A binder to this site on the Mth938-like domain-containing protein from Alphaproteobacteria faced a mixed chemical problem: nonpolar side chains lay among acidic, basic and hydroxyl groups, spread over helix, strand and loop.

Target sequence: MRISELTWDGPPPIDGYGGGGFRLAGVFRPGGLLLTPAAAADWRVGAAPGEADFAPVIAEADAIDVLLVGMGTEIAFLDAGARSALEAAGIGVEVMSTGSACRTYNVLLSEGRRVAAALIAV

Starting 92-residue minibinder: RTIAAYIEDHIQAIEDHGRESGLIPPKYVKKFKKLWKKFKKAVEKGESRKKLDKLRKKLYKVGQKIKKHAGSLRQSIIDFLLKLVDLLFELN

Predicted structure:
């Protein structure tokens, strides 16, 4: 069994969420957030992201086993075309509320897993 | 960050999923949380390995019941959670 030390080869754990943004390494970032193994980036999407909004995730598909999608204050359906494109790239897709996605992201990161997150701000 | 804190983070992720999906009976999560509190307290008090092992086995049984209601991602989170419980047991 292996517990990964939380050292940053990529984006850090999520310290907090709310107020229209996220806290990473003590720094608040307003707006939506895209976390991939390569980087943390702004994710500028509306309430219903489509396939094109996941292009940066698909570009890193070789490094990602699972994508967590935080759909806002409550769980909502992800566009079927977006889900299909992600799954076709070999990425497992898990849809939940943004708060749940933040917590699950940190858990999977602590396990040393190849996880990405696409998060609508709340 | 302690092993106990990682265990608690994993429990919270499972509880969130159960609440949002409606798929995991809340009674199993509540039972797991109660057993975890007893196990954590027993570790803090330096209780016997026999008592710790009994609580560990109960945690394992309830964890398996939760897994039956979970998809593959949550099954893997529960598996890791139970390994963390085993690690804490082995260190005490």
């Amino acid at each position: 069994m292996r517990i990964s030390e939380l050292t940053w080869d990529g984006p850090p754990p999520i310290d907090g969420y709310g107020g229209g943004g996220f806290r990473l390494a003590g720094v608040f970032r307003p707006g939506g957030l895209l976390l991939t193994p390569a980087a943390a980036a702004d994710w500028r999407v509306g309430a219903a992201p489509g396939e094109a909004d996941f292009a940066p995730v698909i570009a890193e598909a070789d490094a990602i086993d699972v994508l967590l999608v935080g759909m806002g204050t409550e769980i909502a359906f992800l566009d079927a075309g977006a889900r299909s494109a992600l799954e076709a790239a070999g990425i497992g897709v898990e849809v939940m509320s943004t708060g749940s996605a933040c917590r699950t992201y940190n858990v999977l990161l602590s396990e040393g897993r190849r996880v990405a997150a696409a998060l609508i701000a709340v | 960050r302690t092993i106990a804190a990682y265990i608690e983070d994993h429990i919270q992720a499972i509880e969130d999923h159960g609440r949002e999906s409606g798929l995991i009976p809340p009674k199993y999560v509540k039972k797991f949380k109660k057993l975890w509190k007893k196990f954590k307290k027993a570790v803090e008090k330096g209780e016997s390995r026999k008592k710790l092992d009994k609580l560990r086995k109960k945690l394992y049984k309830v964890g398996q019941k939760i897994k039956k209601h979970a998809g593959s991602l949550r099954q893997s989170i529960i598996d890791f959670l139970l390994k963390l419980v085993d690690l804490l047991f082995e260190l005490n």

The binder met the target through its first and fourth helices. Each mutant was made from, and compared with, the parent sequence, meaning the best design up to that point. All structures and binding effects were predicted by a model, and experiments might show otherwise.

The first mutant combined A13M and F80H. Binder A13, in helix 1, had grazed target T104 and V107, while F80, in helix 4, had rested against target M1, I3 and E111. The pair was computed to be strongly unfavorable, and no reliable binding arrangement emerged. Crowding by methionine or loss of the nonpolar phenyl ring could have been responsible.

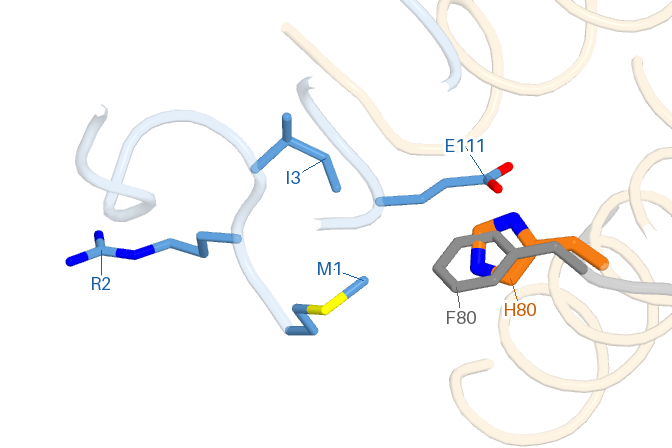
F80H is shown near target M1, R2, I3 and E111, with the old side chain gray, the new one orange and target residues blue. In every panel, a dashed line is a polar contact in that particular model; a bond that most other predictions lack is treated as absent in the text.

I77K replaced a helix 4 isoleucine that lay against target L108. This mutation was computed to be highly unfavorable. The binder could not be placed with confidence, plausibly because a charged group suited this nonpolar contact poorly.

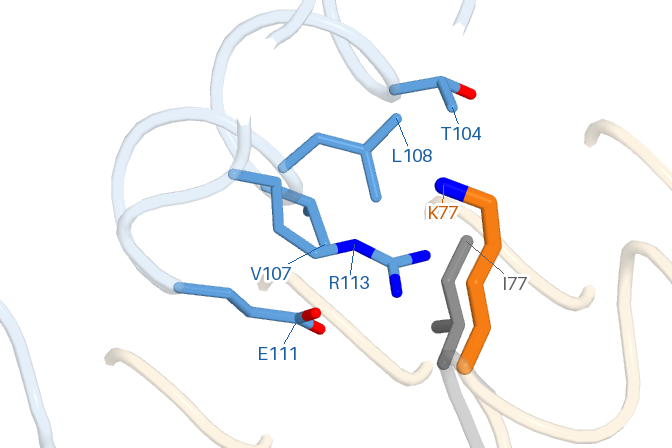
I77K, overlaid on the parent's pose, is shown with target V107, L108, E111 and R113.

In helix 1, D16Y changed an aspartate that leaned on target R103 and formed a salt bridge with it. The change was computed to be very unfavorable and left the complex poorly defined. Loss of the charge pairing was a likely cause.

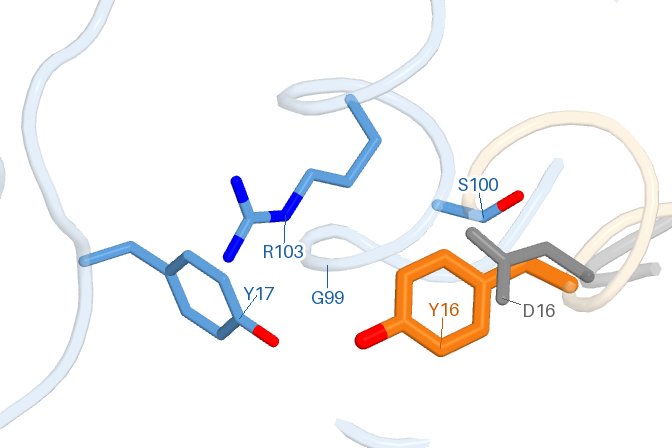
D16Y is shown with target G99, S100 and R103.

L73K altered a helix 4 leucine seated between target strand residue E94 and helix residue L108. It was computed to be strongly unfavorable, with no dependable docking geometry. Although lysine could in principle pair with E94, the nonpolar contact with L108 probably mattered more.

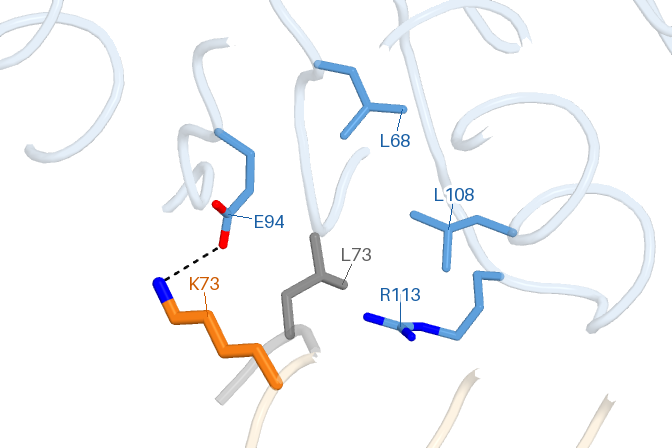
L73K is shown with target L68, E94, L108 and R113.

R19Y removed a positive charge on helix 1 that sat near the similarly charged target R103. The effect was computed to be neutral. Tyrosine found no lasting partner, and binder D16 no longer nestled against R103. Any relief of repulsion apparently counted for little.

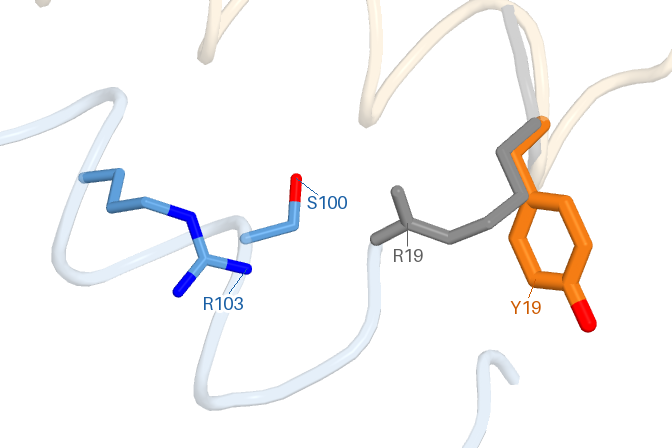
R19Y is shown with target S100 and R103.

G71N added a side chain at a binder loop position that had no consistent target contact. It was computed to be favorable and entered the parent sequence. The asparagine hydrogen-bonded to target E94, which probably outweighed the accompanying loss of packing between binder D16 and target R103.

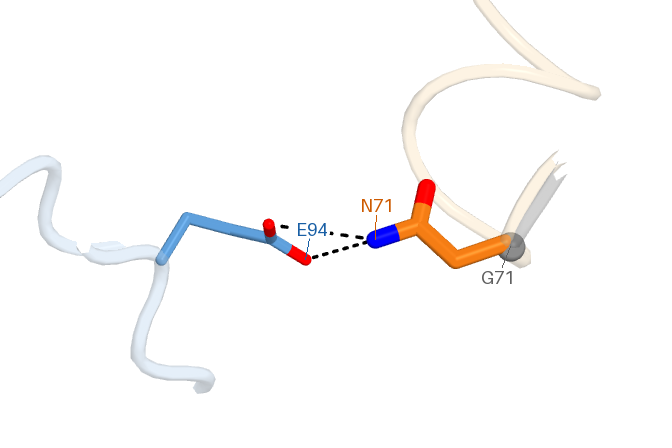
G71N is shown with target E94.

D9E and E20H were introduced together in helix 1. D9 had only brushed target V107, whereas E20 had lain against target S97 and hydrogen-bonded to its backbone, its side chain and S100. The combination was computed to be highly unfavorable, leaving the binding mode uncertain. Disruption of the E20 network seemed the likelier cause, although neither mutation was tested alone.

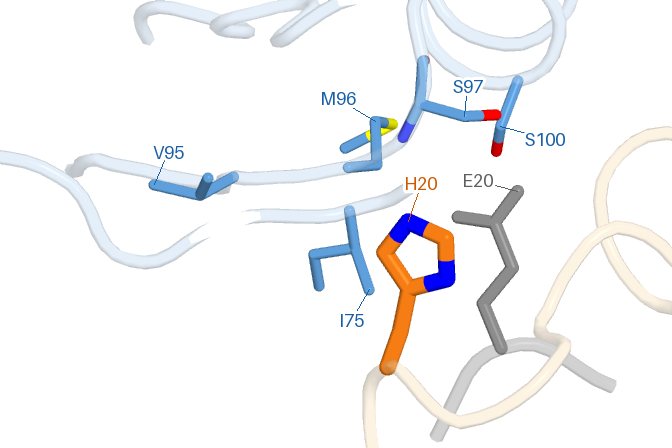
E20H is shown with target I75, M96, S97 and S100.

F80R exchanged the binder ring that, in the current parent sequence, covered target M1 and E111. The exchange was computed to be unfavorable. Arginine still met E111 but formed no salt bridge and lost M1, suggesting that the methionine needed a nonpolar partner here.

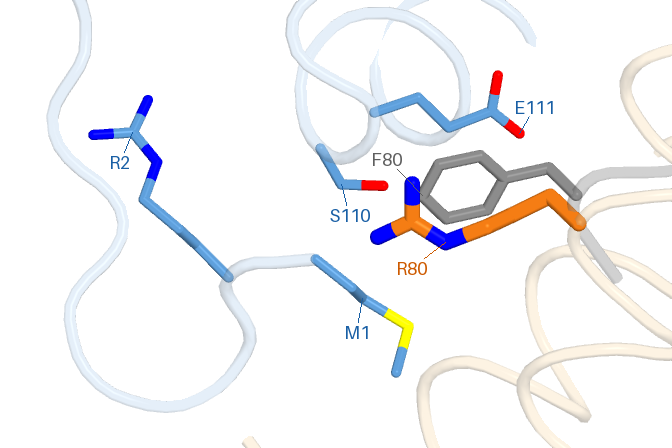
F80R is shown with target M1, R2, S110 and E111.

A13V enlarged the helix 1 alanine that scarcely reached target T104 and V107. Computed to be favorable, it was carried forward. Valine fitted against target R103, T104 and V107, and its compact branched side chain presumably filled spare room along that helix. Elsewhere, binder F80 gained contact with target I3, while binder I77 lost contact with V107.

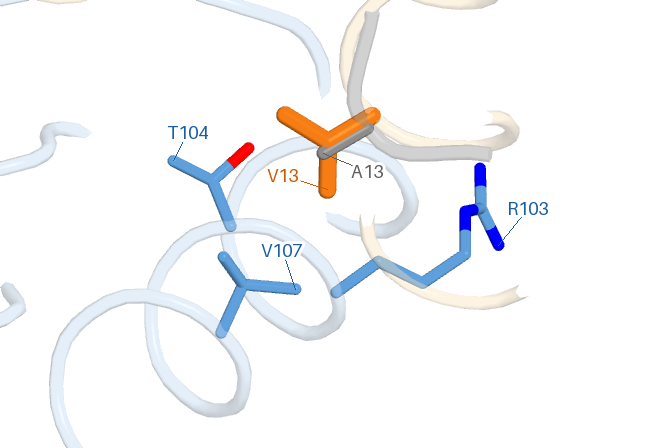
A13V is shown with target R103, T104 and V107.

L73Y put an aromatic ring in place of the binder leucine touching target E94 and L108. The mutation was computed to be strongly unfavorable. Tyrosine kept those neighbors and added V66, and binder H17 gained a hydrogen bond to target T104. However, the bonds from binder E20 to target S100 and from binder N71 to target E94 disappeared, so the larger ring may have shifted the interface.

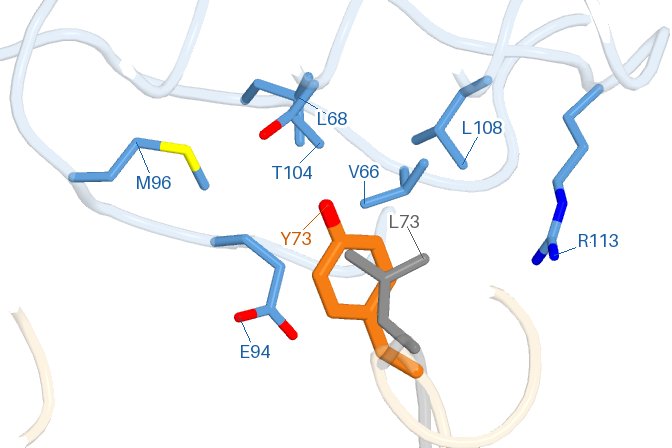
L73Y is shown with target V66, E94, T104 and L108.

Another helix 1 mutant paired Y6K with E20L. Y6 had lain across target I3 and S110, and E20 had hydrogen-bonded to target S97 and S100. Together they were computed to be very unfavorable. Lysine made no persistent contact, and leucine, whose side chain cannot hydrogen-bond, touched target M96 instead. Binder F80 also lost target M1 and I3, and binder K83 lost M1. Either mutation, or both, could have caused the decline.

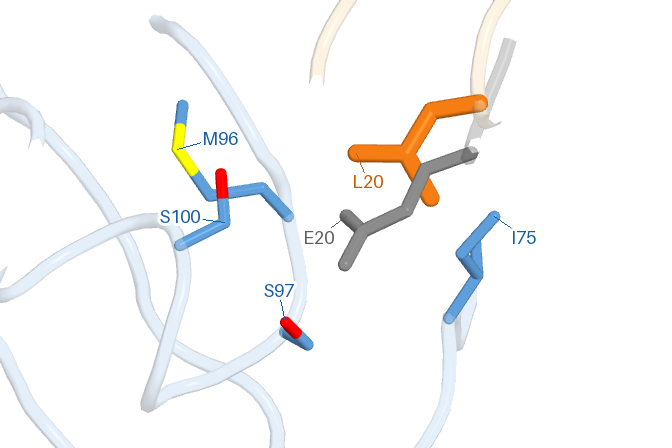
E20L is shown with target I75, M96, S97 and S100.

H17Y and R74Y changed helices 1 and 4 at once. H17 had lacked a stable target partner, while R74 had formed a salt bridge with target E94. This mutant was computed to be favorable, and both mutations joined the parent sequence. Binder Y17 still made no regular contact, and Y74 only skimmed target E94, M96 and T104. The contacts did not explain the gain, and neither mutation could be credited separately.

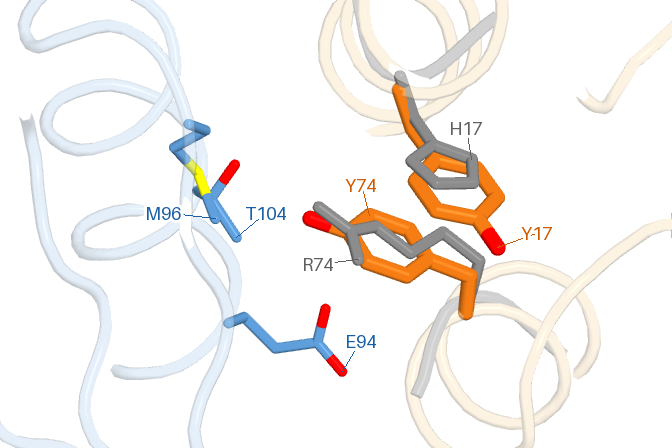
R74Y and H17Y are shown with target E94, M96 and T104.

D16W replaced the binder aspartate that now adjoined target S100 and still paired with R103. The substitution was computed to be unfavorable. Tryptophan spread over target G99, S100 and R103, binder Q12 reached R103, and binder Y74 packed and hydrogen-bonded with target T104, while binder E20 lost its packing on target S97. As with D16Y, aromatic surface apparently could not replace the salt bridge.

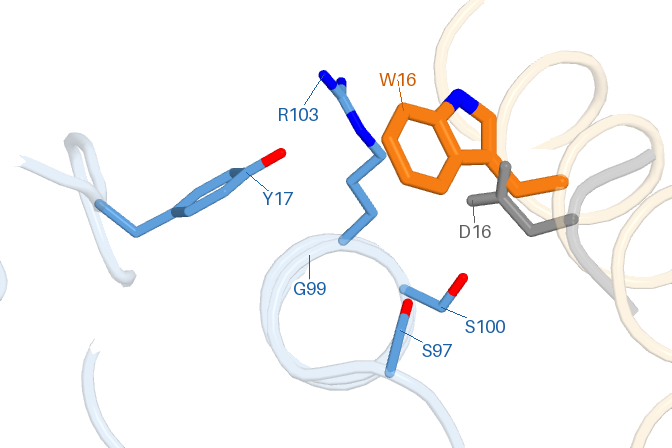
D16W is shown with target S97, G99, S100 and R103.

R19G deleted the binder side chain lying near target R103. It was computed to make essentially no difference, so the parent sequence was kept. Glycine did not engage the target, and binder E20 no longer pressed against target S97. Together with R19Y, this suggested that position 19 contributed little.

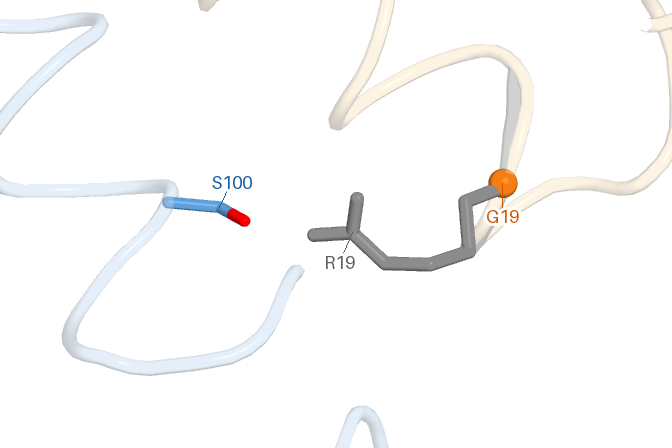
R19G is shown with target S100.

I77E placed an acid where the binder isoleucine met target L108. The result was computed to be unfavorable. Glutamate retained that contact and formed a salt bridge with target R113, but it also approached the negatively charged target E111. Binder Y6, H10 and E20 lost packing against target S110, E111 and S97, respectively. Considered alongside I77K, this implied that neither charge suited a nonpolar spot flanked by both an acid and a base.

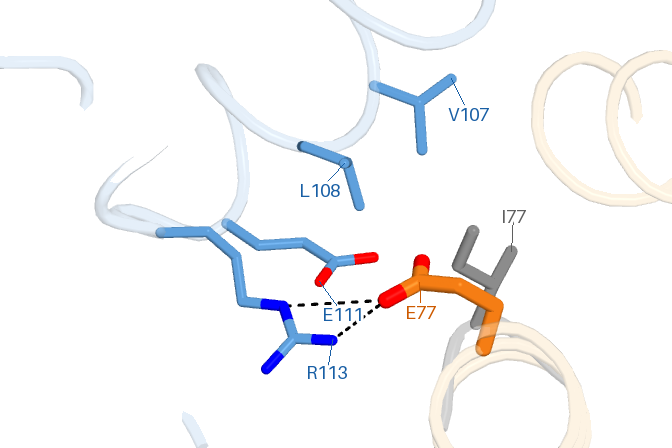
I77E is shown with target V107, L108, E111 and R113.

Y74N shortened the binder tyrosine that lightly touched target E94, M96 and T104. The mutation was computed to be neutral and was not retained. Asparagine kept only a glancing contact with E94, suggesting that the ring was dispensable.

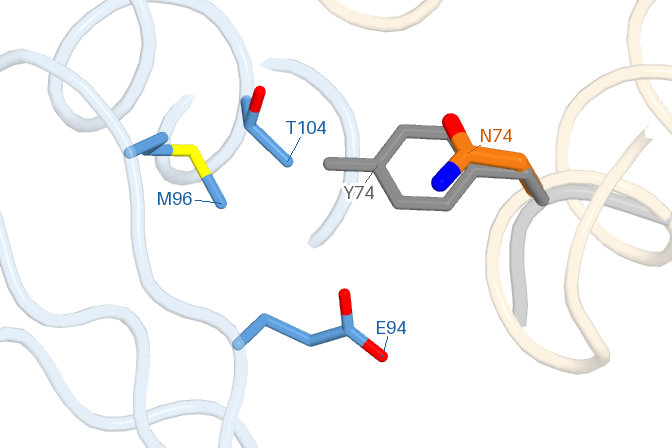
Y74N is shown with target E94, M96 and T104.

The best design overall carried A13V, H17Y, G71N and R74Y. It was computed to be far more favorable than the starting sequence, and its interface was predicted with confidence.

Final sequence: RTIAAYIEDHIQVIEDYGRESGLIPPKYVKKFKKLWKKFKKAVEKGESRKKLDKLRKKLYKVGQKIKKHANSLYQSIIDFLLKLVDLLFELN

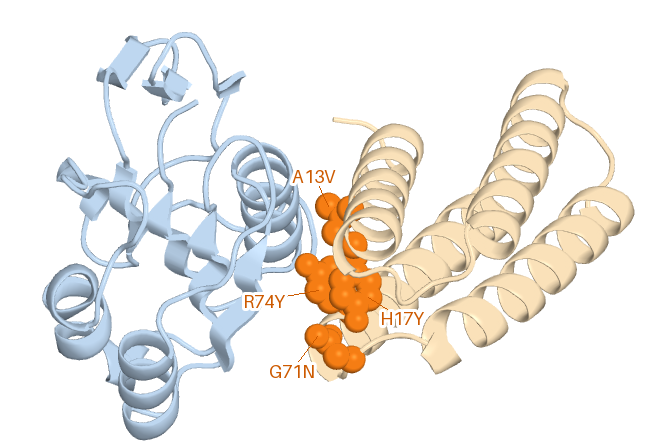
The whole final complex is shown with the target pale blue, the binder pale orange and side chains that differ from the start as orange spheres.

Overall, the predictions favored closely fitting nonpolar side chains supported by specific polar contacts. On the binder, this meant a compact valine at 13 against target R103, T104 and V107, aliphatic residues at 73 and 77 against target L108, and phenylalanine at 80 against target M1. The preferred polar partners were aspartate at 16 for target R103 and asparagine at 71 for target E94. Glutamate at 20, bonded to target S97 and S100, and tyrosine at 6, against target I3 and S110, also appeared worth keeping, although they were changed only in double mutants. Positions 19 and 74 tolerated quite different side chains. The predictions disfavored charge at 73, 77 or 80, tyrosine at 73 and aromatic rings at 16, even where the replacement reached more of the target.